Reshaping a minibinder against a probable ferredoxin

We start with a 77-residue minibinder that lays its strands and loops against a probable ferredoxin from Blastopirellula.

The target sequence: MPNWVRVAAISEVPADGGLERVVAGRIIGLFCVDDRYFAIDGICAHQGGPVGKGGICGAIVTCPWHGWQYDVTSGKHELSEIRQQTFPVERRGDDLFVDMEERS

The starting binder: QEFEFFDDDDDENIVRAEFERLKDENDDSELYRMTFYDKDGKPRGAVLYDKGKDEIRPHPEHLRPYVKLFKKLIKQQ

The predicted pose of the binder on its target:
């Protein structure tokens, strides 16, 4: 069953970086790419850096700690098979909702 | 934002930590992030603490033993 949670107004998501949010006790990074919105685990798989505070170029976010880069549309690390978990995002009016349901 | 300076002999050479409360208007969780730094100022990991659930999430796992100090610092707030 989906677990949609309101996470932000669309206006809060920066054009050149991410928005870090705490959602259902988890840290999530929110990003805008070509007017589409994406959510990934905000805790870098490398050593826990704040991916949601990273700068973004195209679809690629760079973690501010050690420069690991992830495609926000898939969660995939650019240089390995490591992935940040991704979460579905819906725009509802001026608000963003994220499905926090666990997926296996 | 508070921090505690410490010197230890672990493999990561962690000598400093900072912690912060993560506040979000859309979430009532009392979540804290403790960030660990080596002697060169490089971040080497983080521990998340959800005070309401008394839940600790270390990144990476070897940071878990620092949790006693982390909880003590939060109680002093």

Binder Leu22 and Leu31 rest on target Val22 and Ile27, while binder Thr35 and Pro43 lean on target Trp65. Salt bridges join binder Asp24 to target Arg21, and binder Arg33 to target Glu20. Every structure here is computed, and every effect on binding is judged from those models rather than measured. Each trial mutates the current lead, the best design so far, and is compared with it.

1. We change arginine 33 to glutamate and alanine 46 to valine, and the binder is predicted to bind much more weakly. No reliable complex emerges. An acid at position 33, in the second strand, would face target Glu20, plausibly turning attraction into repulsion, though valine's share is unknown.

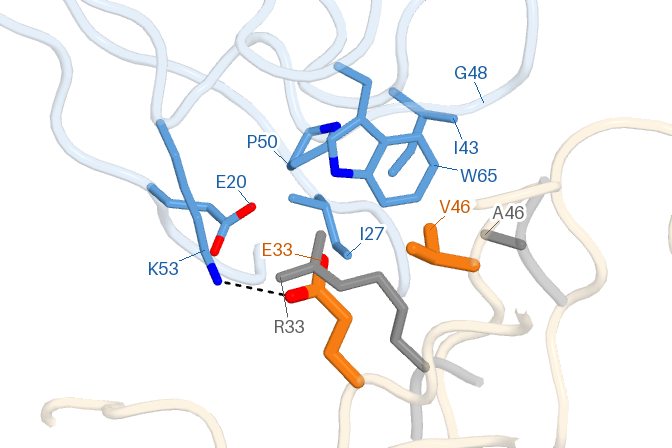
Arginine 33 to glutamate and alanine 46 to valine near target Glu20, Lys53 and Trp65, with old side chains gray, new ones orange and target residues blue. Each close-up shows one of several predicted models, with close polar atoms joined by dashes; the text counts only contacts that most of the models share.

2. Aspartate 27 to phenylalanine, with histidine 59 to valine, is predicted to bind more weakly. Loop residue Asp27 hydrogen-bonds to the backbone of target Ala24, and His59, in the fourth strand, touches target Ile43 and Gly48. Both replacements lack polar groups, but the uncertain placement leaves the cause open.

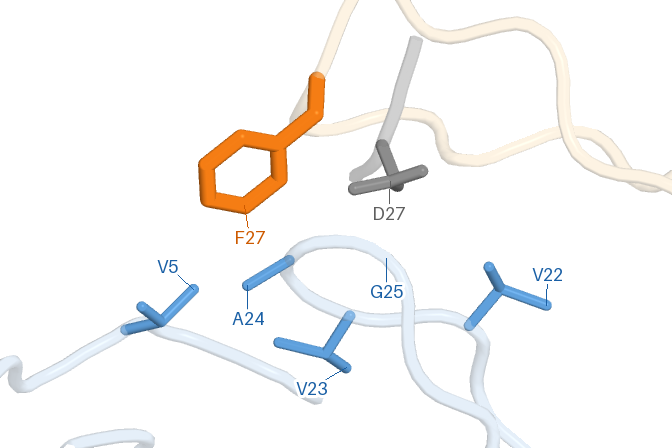
Aspartate 27 to phenylalanine near target Val22, Ala24 and Gly25.

3. With leucine 31 to isoleucine and arginine 57 to proline, predicted binding is far weaker. The model cannot settle on a pose. Proline may distort the fourth strand, where Arg57 hydrogen-bonds to the backbone of target Gly25, and isoleucine may fit target Val22 and Ile27 differently.

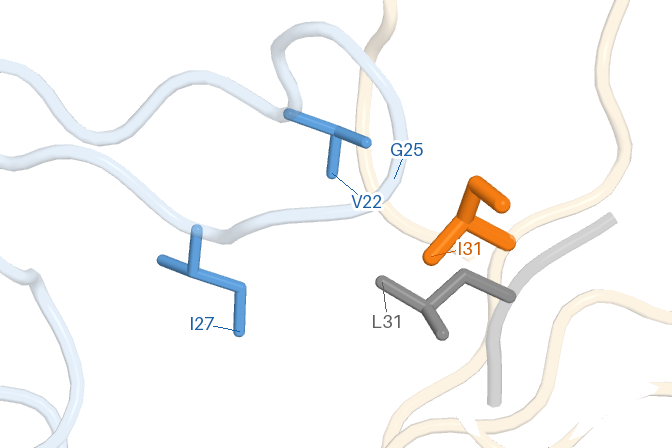
Leucine 31 to isoleucine beside target Val22 and Ile27.

4. Next come arginine 33 to aspartate and threonine 35 to isoleucine, predicted to bind much more weakly. Placement is again unreliable, so isoleucine's fit against target Trp65 is unknown. As in trial 1, an acid replaces the partner of target Glu20.

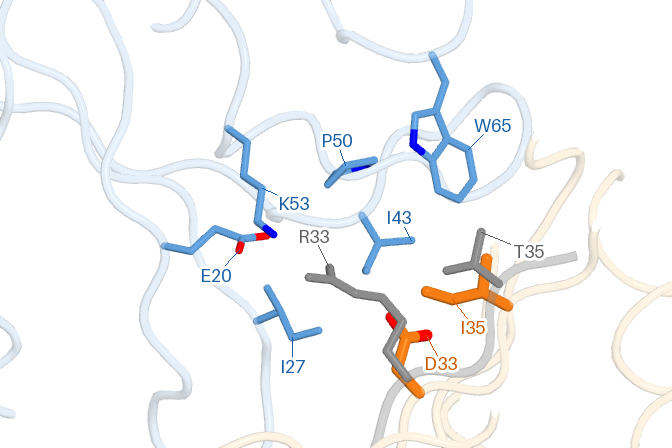
Arginine 33 to aspartate and threonine 35 to isoleucine near target Glu20 and Trp65.

5. Asparagine 26 to glutamate and arginine 44 to leucine leave predicted binding about the same. Loop position 26 trades hydrogen bonds to target Arg6 and the Val7 backbone for a salt bridge with Arg6, perhaps an even exchange. Position 44 only grazes target Gln47 either way. We keep neither mutation.

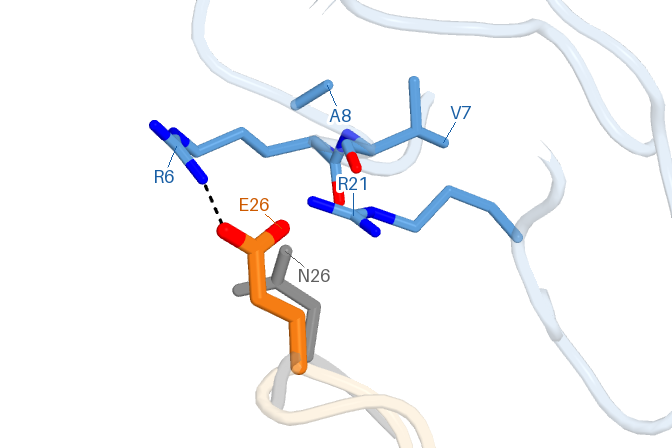
Asparagine 26 to glutamate near target Arg6 and Val7.

6. Glycine 45 to aspartate, with arginine 57 to phenylalanine, is predicted to bind more weakly. The geometry is uncertain. Aspartate adds bulk and charge where the third strand skims target Gln47 and Trp65, and phenylalanine cannot copy arginine's hydrogen bond to target Gly25. Either could matter.

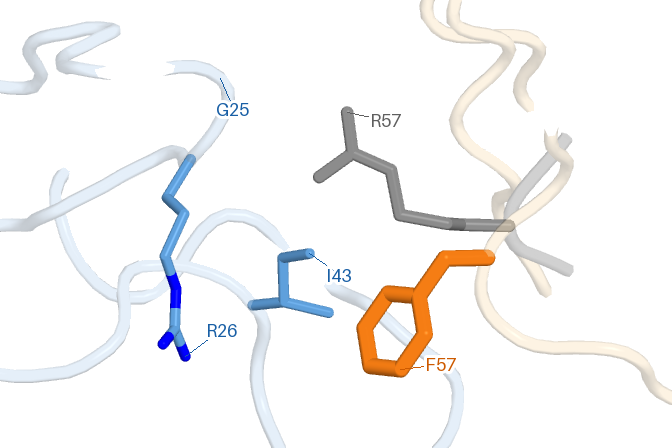
Arginine 57 to phenylalanine near target Gly25, Arg26 and Ile43.

7. Changing proline 43 to tyrosine and arginine 44 to histidine gives weaker predicted binding. Pro43 sits against target Trp65 and makes a backbone hydrogen bond with target His66. Losing its rigid ring might loosen this loop, but there is no dependable pose to check.

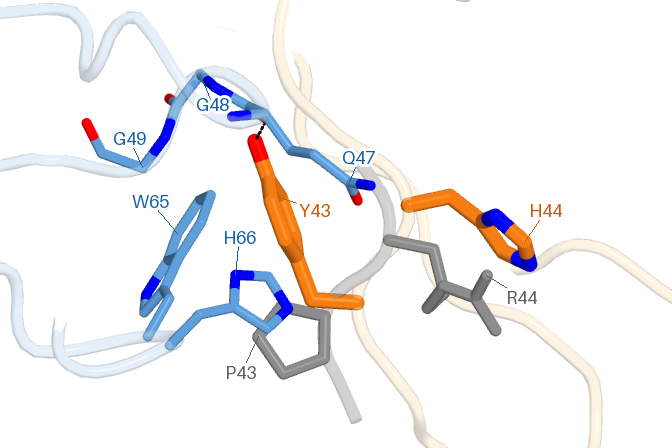
Proline 43 to tyrosine and arginine 44 to histidine near target Gln47, Trp65 and His66.

8. We try lysine 23 to isoleucine and asparagine 26 to glutamate, and the binder is predicted to bind more tightly. The pose shifts. Ile23, in the first strand, only brushes target Val22, while Glu26 now hydrogen-bonds to target Asn3 and lies against Val5 and Ala24. Binder Asp24 leaves target Arg21 and gains contacts with Val23 and Ala24, and binder Glu25 now pairs with Arg21. Glu26 brought no such gain in trial 5, so the combination may matter. This becomes the current lead.

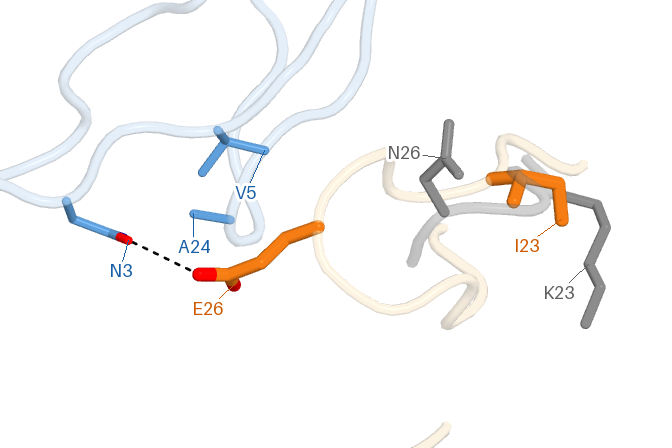
Lysine 23 to isoleucine and asparagine 26 to glutamate near target Asn3, Val5 and Ala24, with the old binder overlaid on the new pose.

9. Aspartate 24 to threonine and glutamate 25 to tyrosine are predicted to make the binder hold far more weakly. Thr24 loses the hydrogen bonds to the backbone of target Ala24 and Gly25. Tyr25 gives up the Arg21 salt bridge and the backbone pairing with target Val22. Binder Glu26 loses its contacts too, suggesting that these acids work as a unit.

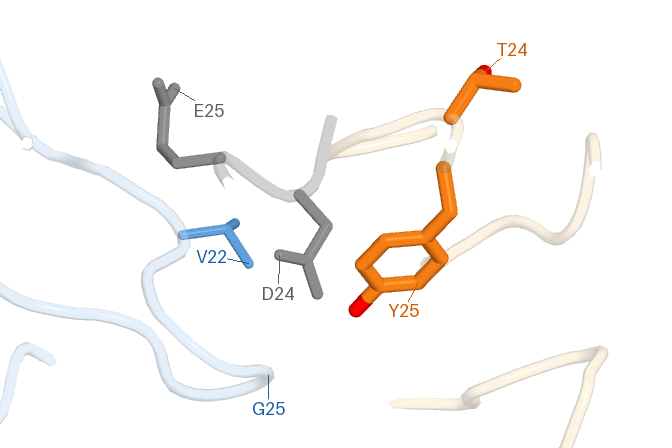
Aspartate 24 to threonine and glutamate 25 to tyrosine near target Val22 and Gly25, with the old binder overlaid on the new pose.

10. For glutamate 26 to phenylalanine with arginine 33 to aspartate, the prediction is much weaker binding. No convincing arrangement appears. Phenylalanine cannot keep the side-chain hydrogen bond to target Asn3, and position 33 again presents an acid toward target Glu20.

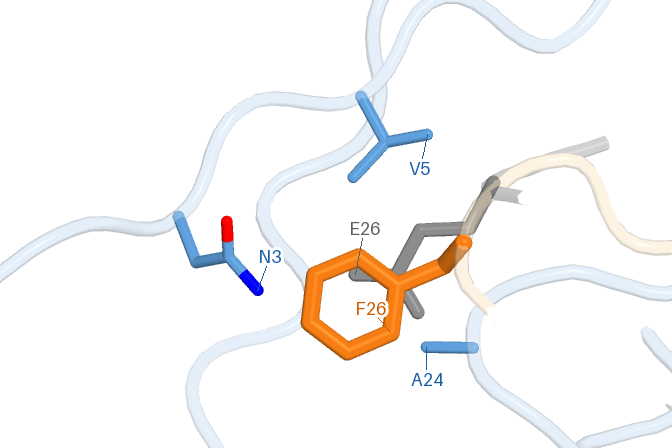
Glutamate 26 to phenylalanine near target Asn3, Val5 and Ala24.

11. Glutamate 20 to aspartate, with leucine 48 to methionine, is predicted to bind more weakly. The first-strand salt bridge to target Lys53 disappears, probably because aspartate is shorter. In the third strand, Met48 keeps target Ile43 but loses Ile27, and binder Arg57 and His59 also lose contacts.

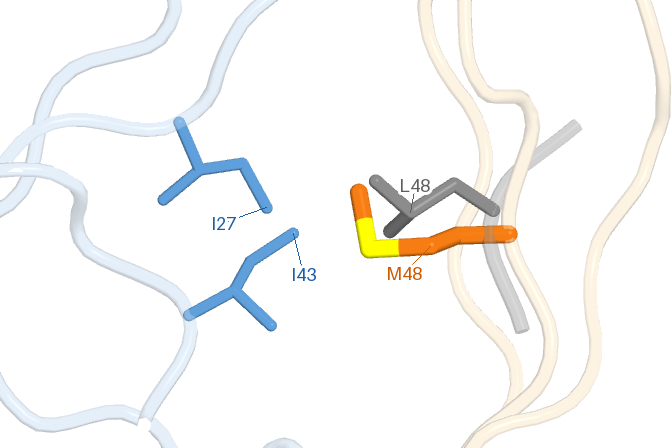
Leucine 48 to methionine near target Ile27 and Ile43.

12. Proline 43 to isoleucine and histidine 59 to tryptophan weaken predicted binding. Trp59 reaches beyond target Ile43 to Ile27 and Gly48, adding a hydrogen bond to the Gly48 backbone. Ile43 of the binder still touches target Trp65, though binder Thr35 no longer does. The contacts do not readily explain this result.

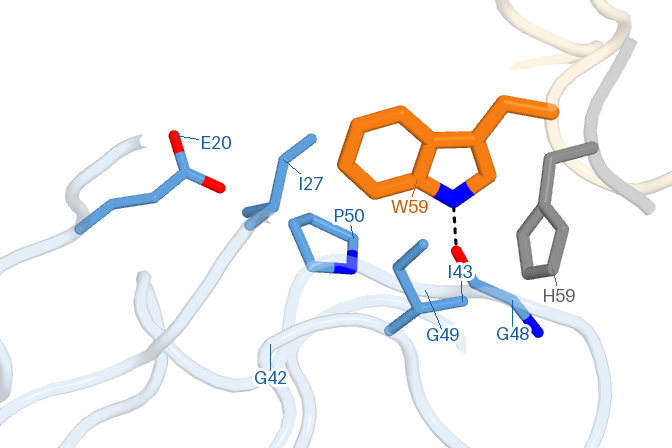
Histidine 59 to tryptophan near target Ile27, Ile43 and Gly48, with the old binder overlaid on the new pose.

13. With glutamate 25 to aspartate and arginine 57 to proline, the binder is predicted to bind much more weakly. Its position is unresolved. Aspartate may fall short of target Arg21, but this proline also featured in trial 3 and could be responsible.

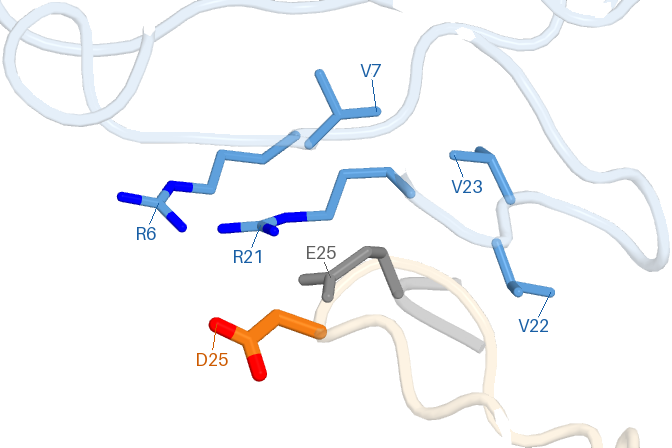
Glutamate 25 to aspartate near target Arg21, Val22 and Val23, with the variant overlaid on the earlier pose.

14. Leucine 22 to methionine, with histidine 59 to tyrosine, is predicted to bind more tightly. Met22 keeps target Val22 but loses Ile27. Tyr59 moves from target Ile43 to Gln47 and Gly48, where a flat ring may suit glycine's exposed backbone, although tryptophan's pairing fared worse. Binder Leu31 and Lys51 pick up target Gly25, while Thr35, Leu48 and Arg57 each shed a contact. Both mutations enter the current lead, with the credit undivided.

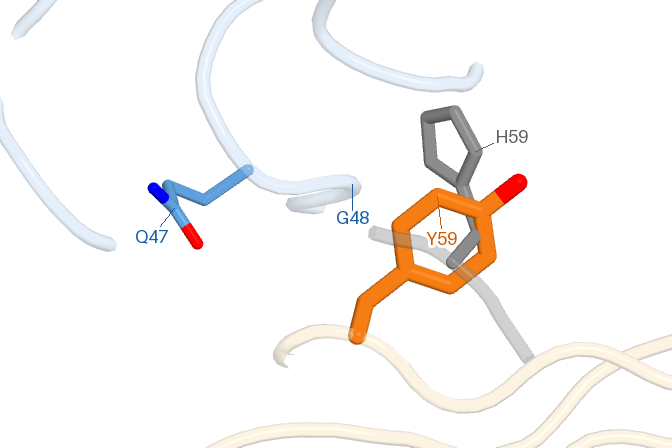
Histidine 59 to tyrosine beside target Gln47 and Gly48, with the old binder overlaid on the new pose.

15. We change arginine 44 to leucine and alanine 46 to valine, both in the third strand, and predicted binding tightens. Position 44 has no lasting contact before or after. Val46 keeps target Trp65 and adds Gly48, perhaps filling a small gap. Binder Thr35 regains Trp65, and binder Lys51 reaches target Arg26. Neither mutation is tested alone, but valine's fit points to the charge reversal as trial 1's likelier problem. We carry both forward.

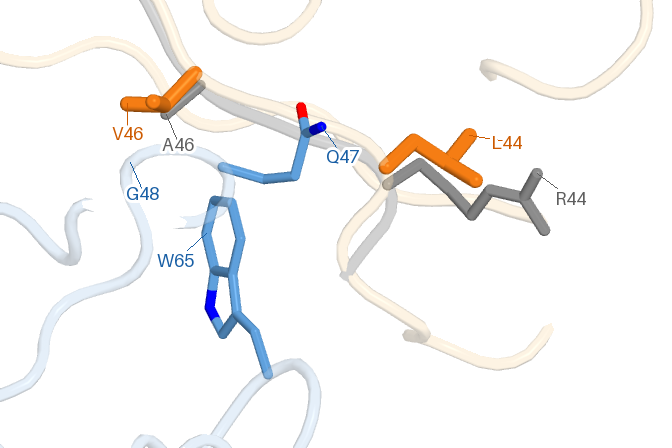
Arginine 44 to leucine and alanine 46 to valine near target Gln47, Gly48 and Trp65.

16. Aspartate 9 to glutamate and tyrosine 37 to phenylalanine make little difference to predicted binding. These conservative mutations, in a loop and the second strand, make no consistent target contact before or after. The current lead stands.

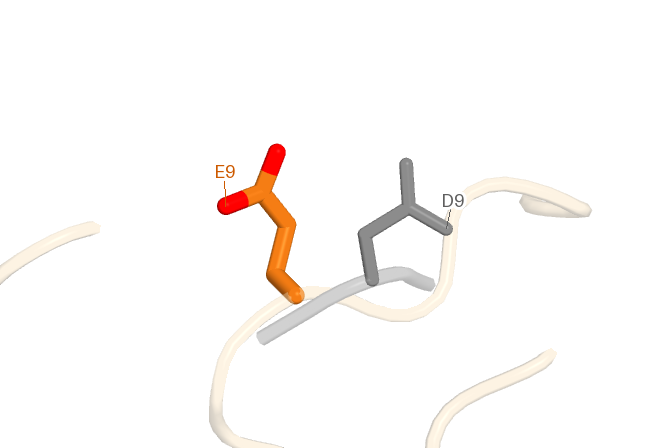
Aspartate 9 to glutamate, with no target residue close enough to draw.

17. Glutamate 26 to histidine, with tyrosine 49 to methionine, is predicted to bind more weakly. His26 stays against target Val5 and Ala24 but loses the Asn3 hydrogen bond, and position 49 loses its light touch on target Gly25 and Ile43. Binder Val46, Leu48 and Lys51 each lose a contact, which gains elsewhere apparently fail to offset.

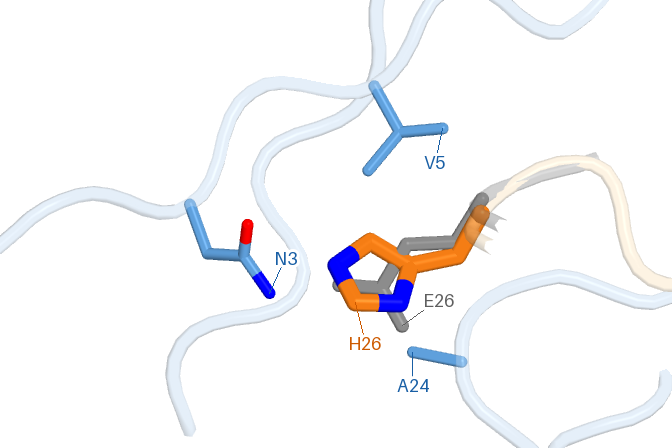
Glutamate 26 to histidine near target Asn3, Val5 and Ala24.

The best design comes from trial 15 and combines the mutations of trials 8, 14 and 15. It is predicted to bind far more tightly than the start, with a confidently modelled interface.

The final binder: QEFEFFDDDDDENIVRAEFERMIDEEDDSELYRMTFYDKDGKPLGVVLYDKGKDEIRPYPEHLRPYVKLFKKLIKQQ

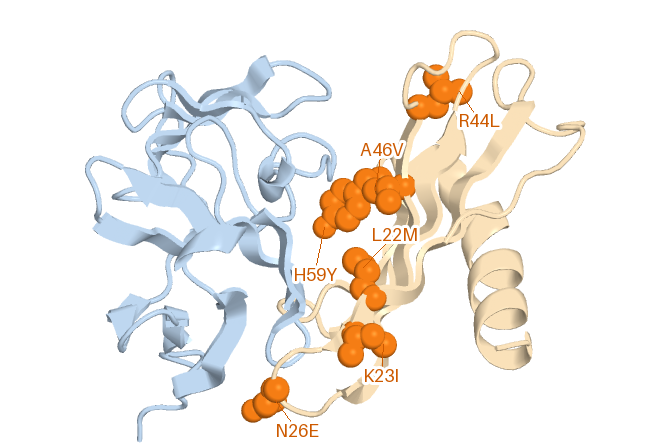
The final complex, with the target pale blue, the binder pale orange and mutated side chains as orange spheres.

So what does this target want? With every mutation tested in a pair, the lessons are inferences. The predictions favor binder Asp24, Glu25 and Glu26, which supply polar contacts along target residues 21 to 25 and to Asn3, with binder Lys51 helping nearby. They favor Arg33 opposite target Glu20, and a full-length glutamate at binder position 20 opposite target Lys53.

They also favor hydrophobic Met22 and Leu31 over target Val22 and Ile27, and Leu48 on target Ile43. Compact Thr35, Pro43 and Val46 surround target Trp65, and Tyr59 covers target Gln47 and Gly48. The models argue against an acid at binder position 33, proline at 57, replacing Pro43, and shortening or neutralizing the interface acids.